The target is a ubiquitin-like domain-containing protein from Wallemia.

Target sequence: MAENSETNANDGKVNLKVAYSQGGSEDEIQFSVKPTTKLGKIFAAFCQRTGQDPATVRFTFNGDRLEADDTVKQHEIEDDDQIQAHVAQIGGQ

Starting antibody Fv, numbered sequentially along each chain: VH: EVQLVESGGGLVQPGGSLRLSCAASGFTSDDDDVHWVRQAPGKGLEWVASIHLETGARSYADSVKGRFTISADTSKNTAYLQMNSLRAEDTAVYYCARFPQRYYDRSGRYIPLGTYWGQGTLVTVSS VL: DIQMTQSPSSLSASVGDRVTITCRASQSIYNYLAWYQQKPGKAPKLLIYSASTLQSGVPSRFSGSRSGTDFTLTISSLQPEDFATYYCQQQHRAPWTFGQGTKVEIK

Backbone model:
Amino acid sequence: MAENSETNANDGKVNLKVAYSQGGSEDEIQFSVKPTTKLGKIFAAFCQRTGQDPATVRFTFNGDRLEADDTVKQHEIEDDDQIQAHVAQIGGQ
Amino acid sequence: EVQLVESGGGLVQPGGSLRLSCAASGFTSDDDDVHWVRQAPGKGLEWVASIHLETGARSYADSVKGRFTISADTSKNTAYLQMNSLRAEDTAVYYCARFPQRYYDRSGRYIPLGTYWGQGTLVTVSS
Amino acid sequence: DIQMTQSPSSLSASVGDRVTITCRASQSIYNYLAWYQQKPGKAPKLLIYSASTLQSGVPSRFSGSRSGTDFTLTISSLQPEDFATYYCQQQHRAPWTFGQGTKVEIK
Repeated sequence: MAENSETNANDGKVNLKVAYSQGGSEDEIQFSVKPTTKLGKIFAAFCQRTGQDPATVRFTFNGDRLEADDTVKQHEIEDDDQIQAHVAQIGGQ
Repeated sequence: EVQLVESGGGLVQPGGSLRLSCAASGFTSDDDDVHWVRQAPGKGLEWVASIHLETGARSYADSVKGRFTISADTSKNTAYLQMNSLRAEDTAVYYCARFPQRYYDRSGRYIPLGTYWGQGTLVTVSS
Repeated sequence: DIQMTQSPSSLSASVGDRVTITCRASQSIYNYLAWYQQKPGKAPKLLIYSASTLQSGVPSRFSGSRSGTDFTLTISSLQPEDFATYYCQQQHRAPWTFGQGTKVEIK
């Protein structure tokens, strides 16, 4: 059966992306989280999947720096919104 | 004790679709990752997809990107693999696996302390 | 993607032999390497994680080591139940790739 417009009533979860660029390549990881989810959980899952040291990555949303104890709701992050991960640049000066 | 049971395998024609399920019983954690790993007849193990249950963070092998979608319903302790546009080379036994409770090391990195695997479900893509 | 090159693809051995299987990663994966054992018709079983840490319940004749991007699984004295196929898997970053496998057979 085809899903209808009710797919937008997502049991309280927010679909977001974390985008990053390293060595000139662009990529992103998709997440599905509750509005009350602490951003640190997202950061940890991102770093685990990309092999990044958490201490070396900064995260921003609409230019604002995000902190691990903040929540998705606190920053009003909504469906299809994008968090930017600032990953150390290899070989850059 | 955690037990995983895959289901949803079967015979399907090329271009068809199947949805696999991985149901867990026993104590589980939303900090677990669920993986799908497949094995074609007589061949080695191939990682297919994974999802982190709490955050929905997900990744796919290049061979399945755009055709397969991994998802989870933590209220039912079940992960799913939706397989669309199936091809003969997708014929395999599909295993699900969960890494149990993650332990934090001093650097904050995930350290798996064990792995639970299901028994596998066979998917055959044939005319 | 990180490629895992496993060798040999197969070997024949007798009970009591010392068996060595190697995996090489195409780039650094630090110690994030697991070894699995698989018997016909069964799911893989985790033997070693973090390159050298033995999973609970796994016999001490199994050991793992790392030198740079080269990883070794050693069975110090092969037992009848050790005839199986062995796989390595890198766990550093997605995609979580496996080596091609090493089948250990009865000579």

All structures and outcomes here come from computational prediction, and none has been measured.

## Round 1: CDR-H1 and CDR-H2

With heavy-chain Asp31→Asn + Gly56→Asp, the binder is predicted to bind far less avidly than the starting design, our first template. Asp31 forms a salt bridge with target Lys41, which neutral asparagine cannot reproduce. Gly56 grazes target Gln30, Phe31 and Ser32, where a carboxylate may be hard to accommodate. The variant has no reliable modelled pose, and either swap could be responsible.

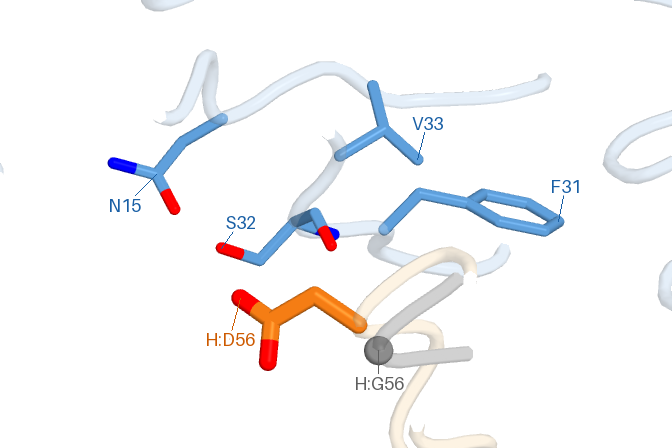
Heavy-chain Gly56→Asp laid onto the template's pose, with the old side chain gray, the new one orange, and target Asn15, Phe31, Ser32 and Val33 blue. Only one of the repeated predictions is pictured each time, with dashes for its possible hydrogen bonds; some don't hold up in repeat predictions, and the text doesn't count them.

## Round 2: CDR-H3 and CDR-L1

Carrying heavy-chain Pro112→Leu + light-chain Tyr32→Asp, the modelled complex appears more stable, and this variant becomes the template. Neither position touches the target consistently, before or after, so the contacts do not explain the gain. Replacing proline may let CDR-H3 settle differently, but the two swaps cannot be credited separately.

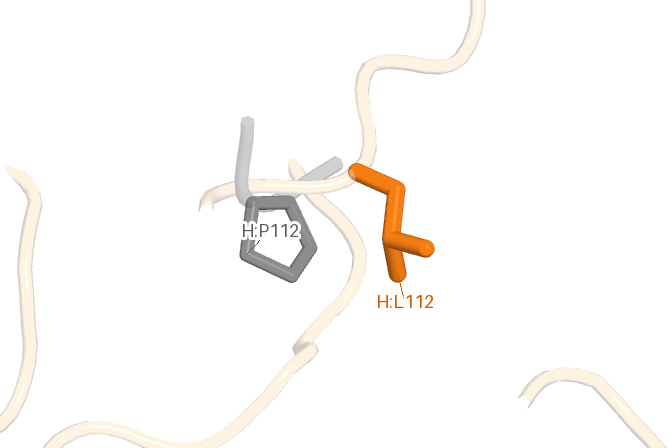
Heavy-chain Pro112→Leu, with no target residue near enough to draw.

## Round 3: CDR-H2

With heavy-chain Gly56→Ser, the binder's predicted hold is essentially unchanged, and the template stays. Serine brushes target Gln30 and Ser32 much as glycine does, though it no longer touches Phe31. Next door, heavy-chain Thr55 picks up contact with target Ile42. A small polar side chain evidently fits here without adding much.

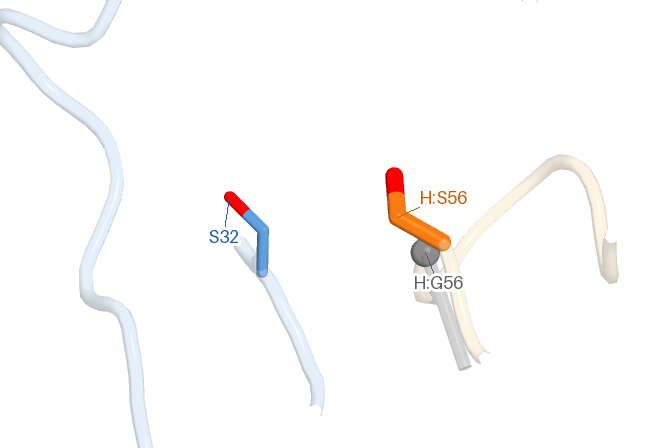
Heavy-chain Gly56→Ser beside target Ser32.

## Round 4: CDR-H2

Heavy-chain Arg58→Gly gives a loss in predicted affinity and is dropped. Arg58 makes a backbone-to-backbone hydrogen bond with Gln30, on a target strand. Glycine only skims target Gln30 and Arg49, and the hydrogen bond from heavy-chain Ser50 to Arg49 also disappears. Glycine has the same backbone bonding groups, so its flexibility may be the problem: a side chain can help hold the main chain in position.

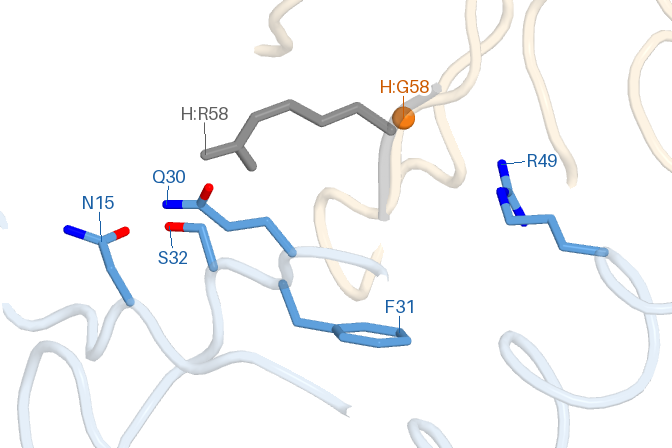
Heavy-chain Arg58→Gly with target Asn15, Gln30, Phe31, Ser32 and Arg49.

## Round 5: CDR-H1 and CDR-H2

Swap in heavy-chain Asp33→Pro + Ile51→Val and the binder is predicted to end up much weaker, with no dependable pose. In the template, Asp33 forms a salt bridge with target Arg49, which Ile51 scarcely touches. Proline removes the charge and constrains the backbone, making it the likelier cause, although the milder valine swap is not tested alone. Neither is kept.

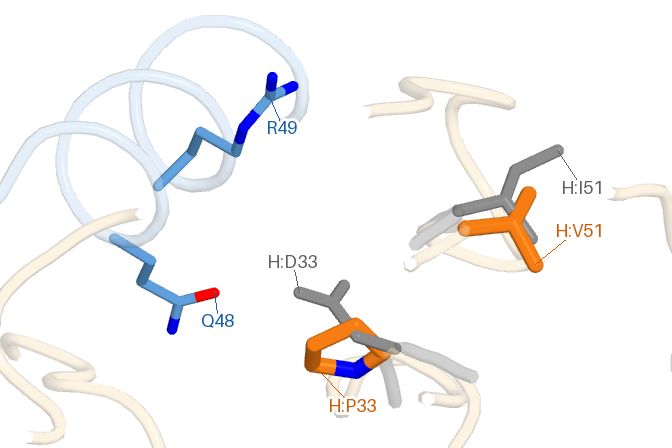
Heavy-chain Asp33→Pro + Ile51→Val near target Gln48 and Arg49.

## Round 6: CDR-H2

For heavy-chain Ala57→Ser, predicted affinity is severely compromised, and the template stands. Ala57 nestles against target Phe31 and Arg49, and its backbone hydrogen-bonds to Arg49. Serine adds only a hydroxyl, yet no convincing pose remains. The likely lesson is that this snug site suits a methyl group and cannot repay the cost of taking a hydroxyl out of water.

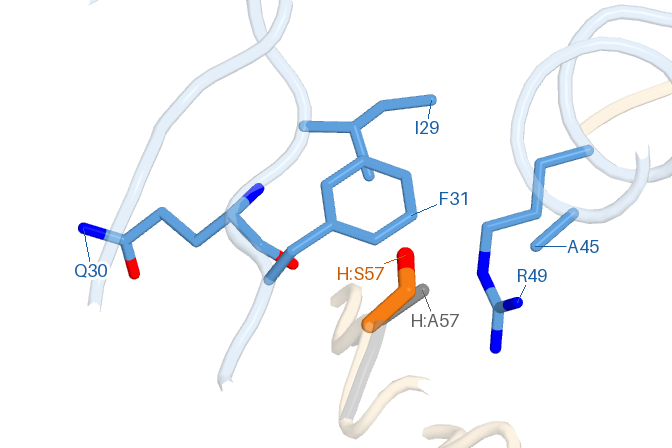
Heavy-chain Ala57→Ser laid onto the template's pose, with target Ile29, Gln30, Phe31, Ala45 and Arg49.

## Round 7: CDR-H3 and CDR-L3

With heavy-chain Tyr103→Phe + light-chain Arg93→Ile, the binder is expected to bind much as before, so neither swap is adopted. Heavy-chain position 103 loses its contact with target Gln48, which heavy-chain Tyr110 and Leu112 take up, while heavy-chain His52 leaves target Ala45. Light-chain Ile93 rests on target Thr50 as arginine does, suggesting that this contact needs no charge.

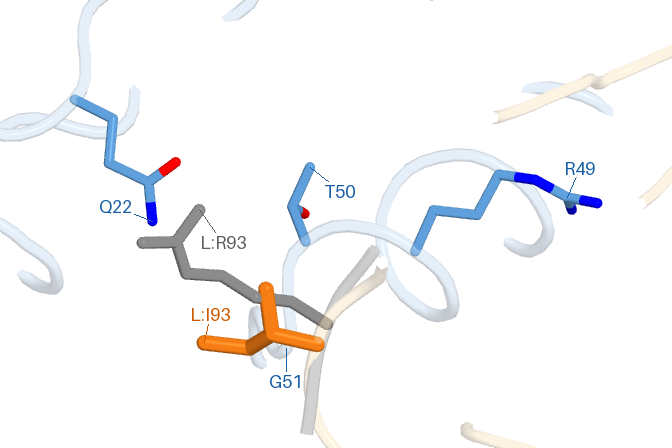
Light-chain Arg93→Ile with target Gln22, Arg49, Thr50 and Gly51.

## Round 8: CDR-H2

Carrying heavy-chain Thr55→His + Gly56→Ser, the complex appears far less stable in prediction, and the pair is discarded. Thr55 lies against target Phe31, Val33 and Lys41 and shares a backbone hydrogen bond with target Ser32. The variant has no trustworthy pose. Since Gly56→Ser alone is neutral on this template, suspicion falls on histidine, whose polar ring is probably too bulky for this largely hydrophobic niche.

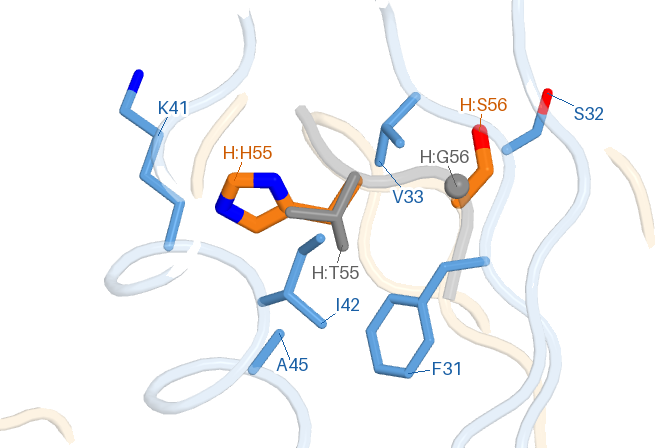
Heavy-chain Thr55→His + Gly56→Ser with target Phe31, Ser32, Val33, Lys41, Ile42 and Ala45.

## Round 9: CDR-H2 and CDR-L3

With heavy-chain Thr55→Arg + light-chain Ala94→Ser, the predicted hold loosens drastically, and the template is retained. No reliable pose emerges. Arginine would put a long, positive side chain into threonine's compact niche beside target Lys41, which fits the size argument from round 8. However, light-chain Ala94 makes a backbone hydrogen bond with target Arg49, and serine could disturb that too.

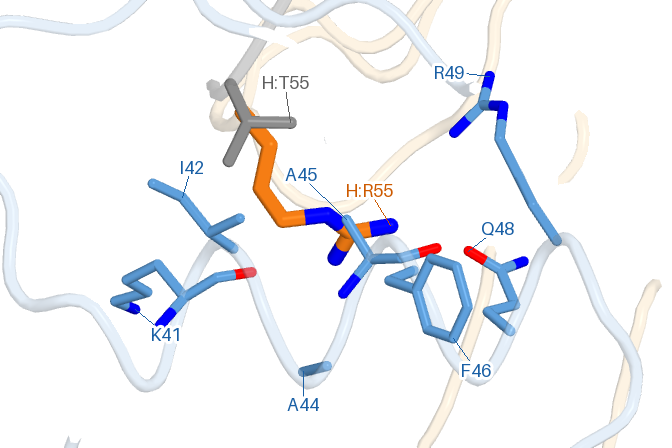
Heavy-chain Thr55→Arg laid onto the template's pose, with target residues including Lys41, Ile42, Ala45 and Phe46.

## Round 10: CDR-H2

Heavy-chain Ile51→Trp + His52→Glu brings a large loss in predicted affinity and is set aside. Ile51 has only a glancing contact with target Arg49, while His52 leans on target Ala45. Tryptophan might distort the base of the loop, and glutamate would place a charge against a nonpolar spot on the helix. With both changed and no credible pose, the cause remains open.

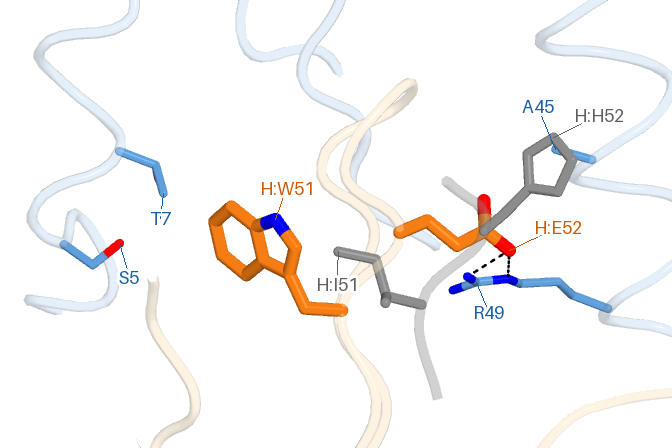
Heavy-chain Ile51→Trp + His52→Glu with target Ser5, Thr7, Ala45 and Arg49.

## Round 11: CDR-H2

Swap in heavy-chain Ala57→Trp + Arg58→Gln and the model gives a far weaker binder, which is not kept. Its pose is too uncertain to read. Tryptophan probably overfills the space that Ala57 occupies against target Phe31 and Arg49. Glutamine could in principle preserve the backbone bond from heavy-chain Arg58 to target Gln30, but its own effect is unknown.

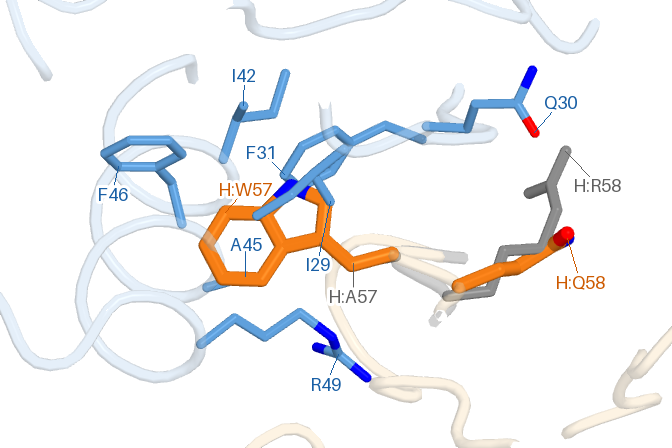
Heavy-chain Ala57→Trp + Arg58→Gln laid onto the template's pose, with target residues including Gln30, Phe31 and Arg49.

## Round 12: CDR-H2 and CDR-H3

For heavy-chain Thr55→Val + Tyr104→Asp, predicted affinity is improved, and the variant becomes the template. Val55 keeps threonine's packing on target Phe31, Val33 and Lys41 and its backbone bond to Ser32. Valine has nearly the same shape, with a methyl replacing the hydroxyl, which plausibly suits these nonpolar neighbours.

Heavy-chain Asp104 gives up tyrosine's contact with target Pro54, while heavy-chain Tyr110 gains a backbone hydrogen bond to target Gln48 and Leu112 packs against that residue. Heavy-chain Ser50 and Ser59 lose their bonds to target Arg49, and heavy-chain His52 leaves target Ala45. With so much rearranged, the credit belongs to the pair.

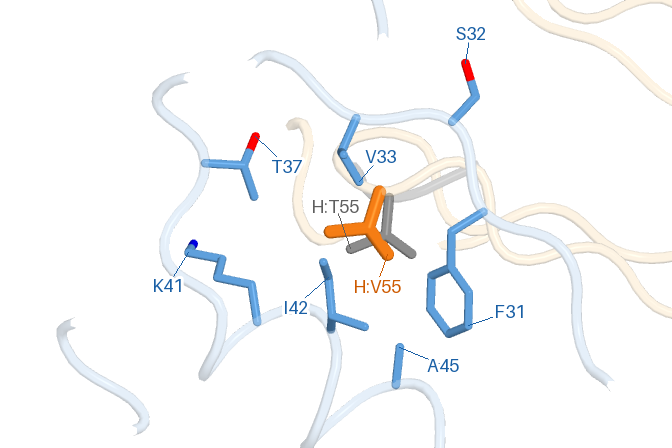
Heavy-chain Thr55→Val with target residues including Phe31, Ser32, Val33, Lys41 and Ile42.

## Round 13: CDR-H2

With heavy-chain Gly56→Asp + Arg58→Glu, the binder is predicted to bind far less avidly, so the template stays. The pose changes: Asp56 has no lasting target contact, and Glu58 merely grazes target Gln48, having lost the backbone bond to Gln30. The target strand has acidic residues just before Gln30, so added negative charge may be unwelcome. Asp56 also features in round 1, though never alone.

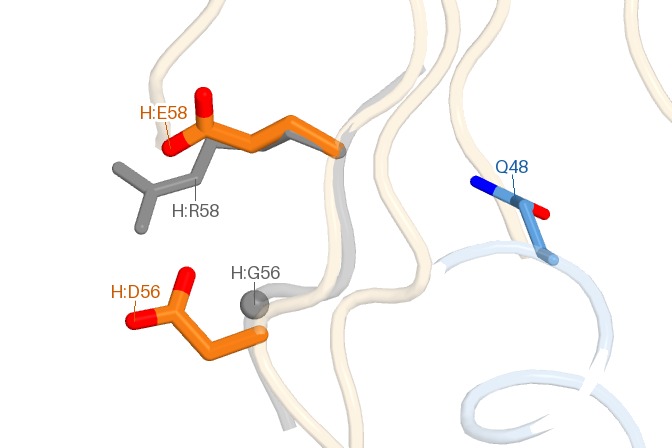
Heavy-chain Gly56→Asp + Arg58→Glu near target Gln48, with the old binder laid onto the new pose.

## Round 14: CDR-L3

Carrying light-chain His92→Phe, the modelled complex appears about as stable as the template, which remains in place. Both rings lie against target Gly51. Glycine exposes a flat patch of backbone, which either ring can presumably cover regardless of polarity.

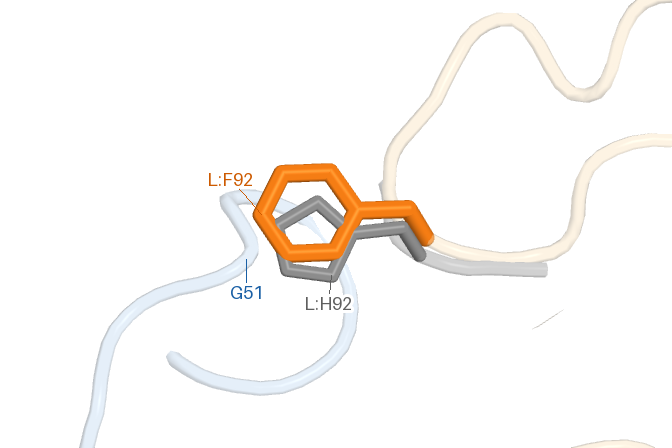
Light-chain His92→Phe beside target Gly51.

## Round 15: CDR-H2 and CDR-H3

With heavy-chain Ala57→Gly + Ser107→Asn, the predicted hold loosens, and the swaps are dropped. Gly57 makes a backbone hydrogen bond to target Arg49 but loses alanine's packing on Phe31 and Arg49. Heavy-chain His52 regains contact with target Ala45. Heavy-chain position 107 has no steady contact in either form, so the missing methyl is the more likely explanation.

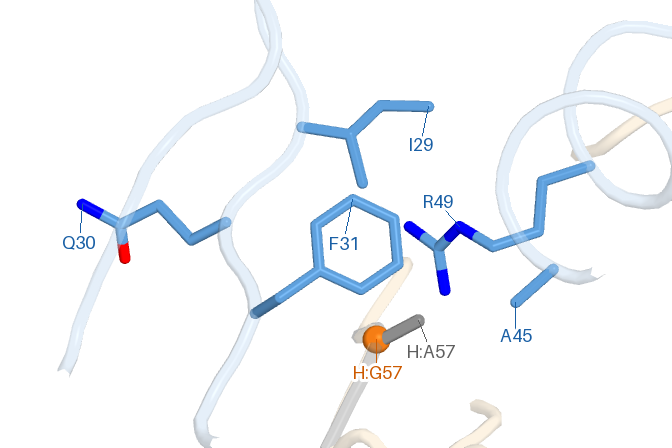
Heavy-chain Ala57→Gly with target Ile29, Gln30, Phe31, Ala45 and Arg49.

## Round 16: CDR-H1

Heavy-chain Asp30→Ser leaves predicted affinity about level, and the template is unchanged. Neither residue makes sustained contact with the target. Unlike heavy-chain Asp31 and Asp33, this aspartate has no salt bridge to lose, which probably explains why its charge is dispensable.

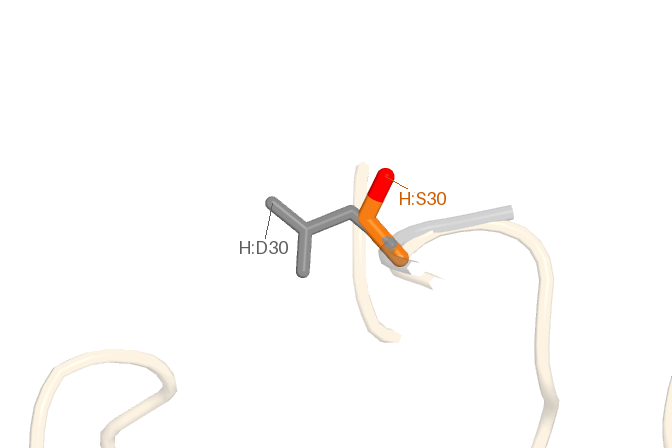
Heavy-chain Asp30→Ser, with no target residue within drawing range.

## Round 17: CDR-H3

Swap in heavy-chain Phe99→Val and the binder is predicted to be stronger, making it the new template. Neither side chain touches the target steadily, so the effect is probably indirect, with the smaller residue letting the loops reseat. Heavy-chain Val55 now reaches target Ile42, and heavy-chain Tyr103 packs against target Gly40 and Lys41. The gain comes even though heavy-chain Glu54 loses its packing and salt bridge with target Lys41, and heavy-chain Tyr110 loses its backbone bond to target Gln48.

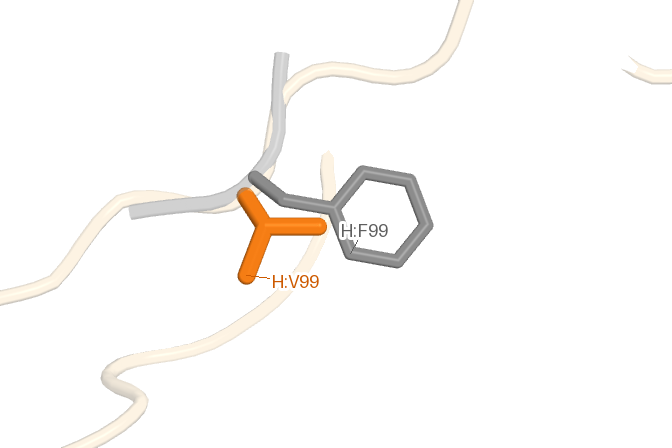
Heavy-chain Phe99→Val, with no target residue close enough to show.

## Round 18: CDR-H2 and CDR-H3

For heavy-chain Ala57→Gly + Tyr103→Asp, predicted affinity is heavily compromised, and the template holds. Gly57 again trades packing on target Phe31 and Arg49 for a backbone bond to Arg49. Tyr103 covers target Gly40, Lys41 and Ala44, whereas aspartate hardly reaches Lys41. Heavy-chain Glu54 recovers its packing and salt bridge with that lysine, but heavy-chain Tyr110 loses its bond to the lysine's backbone. The drop exceeds that of round 15, suggesting that the ring matters, although the templates differ.

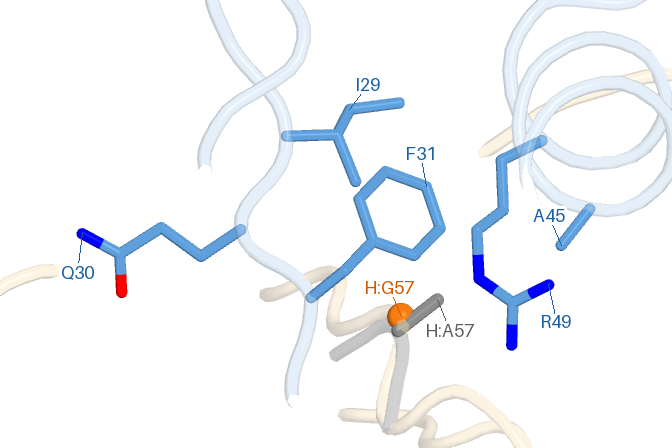
Heavy-chain Ala57→Gly with target Ile29, Gln30, Phe31, Ala45 and Arg49.

## The resulting design

The best design is the template from round 17, carrying heavy-chain Thr55→Val + Phe99→Val + Tyr104→Asp + Pro112→Leu and light-chain Tyr32→Asp. It is predicted to bind far better than the starting design, with a confidently modelled interface.

Final sequence: VH: EVQLVESGGGLVQPGGSLRLSCAASGFTSDDDDVHWVRQAPGKGLEWVASIHLEVGARSYADSVKGRFTISADTSKNTAYLQMNSLRAEDTAVYYCARVPQRYDDRSGRYILLGTYWGQGTLVTVSS VL: DIQMTQSPSSLSASVGDRVTITCRASQSIYNDLAWYQQKPGKAPKLLIYSASTLQSGVPSRFSGSRSGTDFTLTISSLQPEDFATYYCQQQHRAPWTFGQGTKVEIK

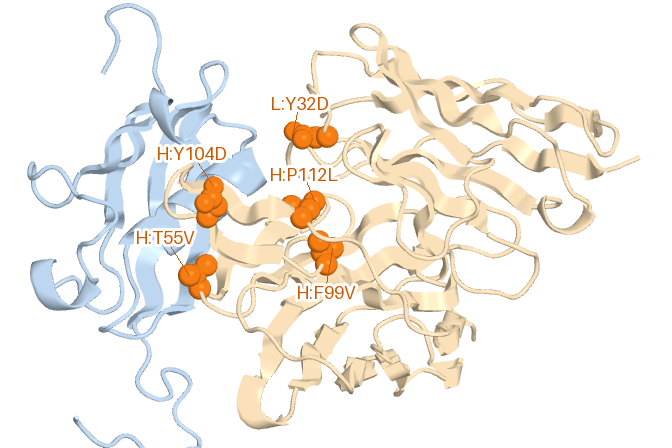
The whole final complex, with the target pale blue, the binder pale orange, and side chains that differ from the start as orange spheres.

## What the target asks of a binder

The predictions favor a close-fitting CDR-H2 against the target's Gln30–Val33 strand and adjacent helix. Heavy-chain position 55 suits a compact, branched residue, with valine packing on target Phe31, Val33, Lys41 and Ile42. Heavy-chain position 57 prefers alanine, and position 56 accepts glycine or serine. Heavy-chain Val55 and Arg58 supply the backbone bonds to target Ser32 and Gln30.

Along the helix, the favored design pairs heavy-chain Asp31 and Asp33 with target Lys41 and Arg49, and lays the rings of heavy-chain Tyr103 and Tyr110 over target Gly40, Lys41, Ala44 and Ala45. Heavy-chain Gln101 hydrogen-bonds to target Gln48, and heavy-chain Arg109 meets target Asp53 and Pro54, though neither is tested by a swap. Away from the contact surface, valine is preferred to phenylalanine at heavy-chain position 99.

Light-chain Ala94 and Trp96 complete the contacts around target Arg49, while light-chain positions 92 and 93 seem to tolerate nonpolar replacements against target Gly51 and Thr50.

The predictions argue against anything larger or smaller than alanine at heavy-chain position 57, and against glycine at 58. From paired swaps, they also caution against bulky polar residues at heavy-chain 55, acids at 56, 58 or 103, and removing the aspartates that form salt bridges.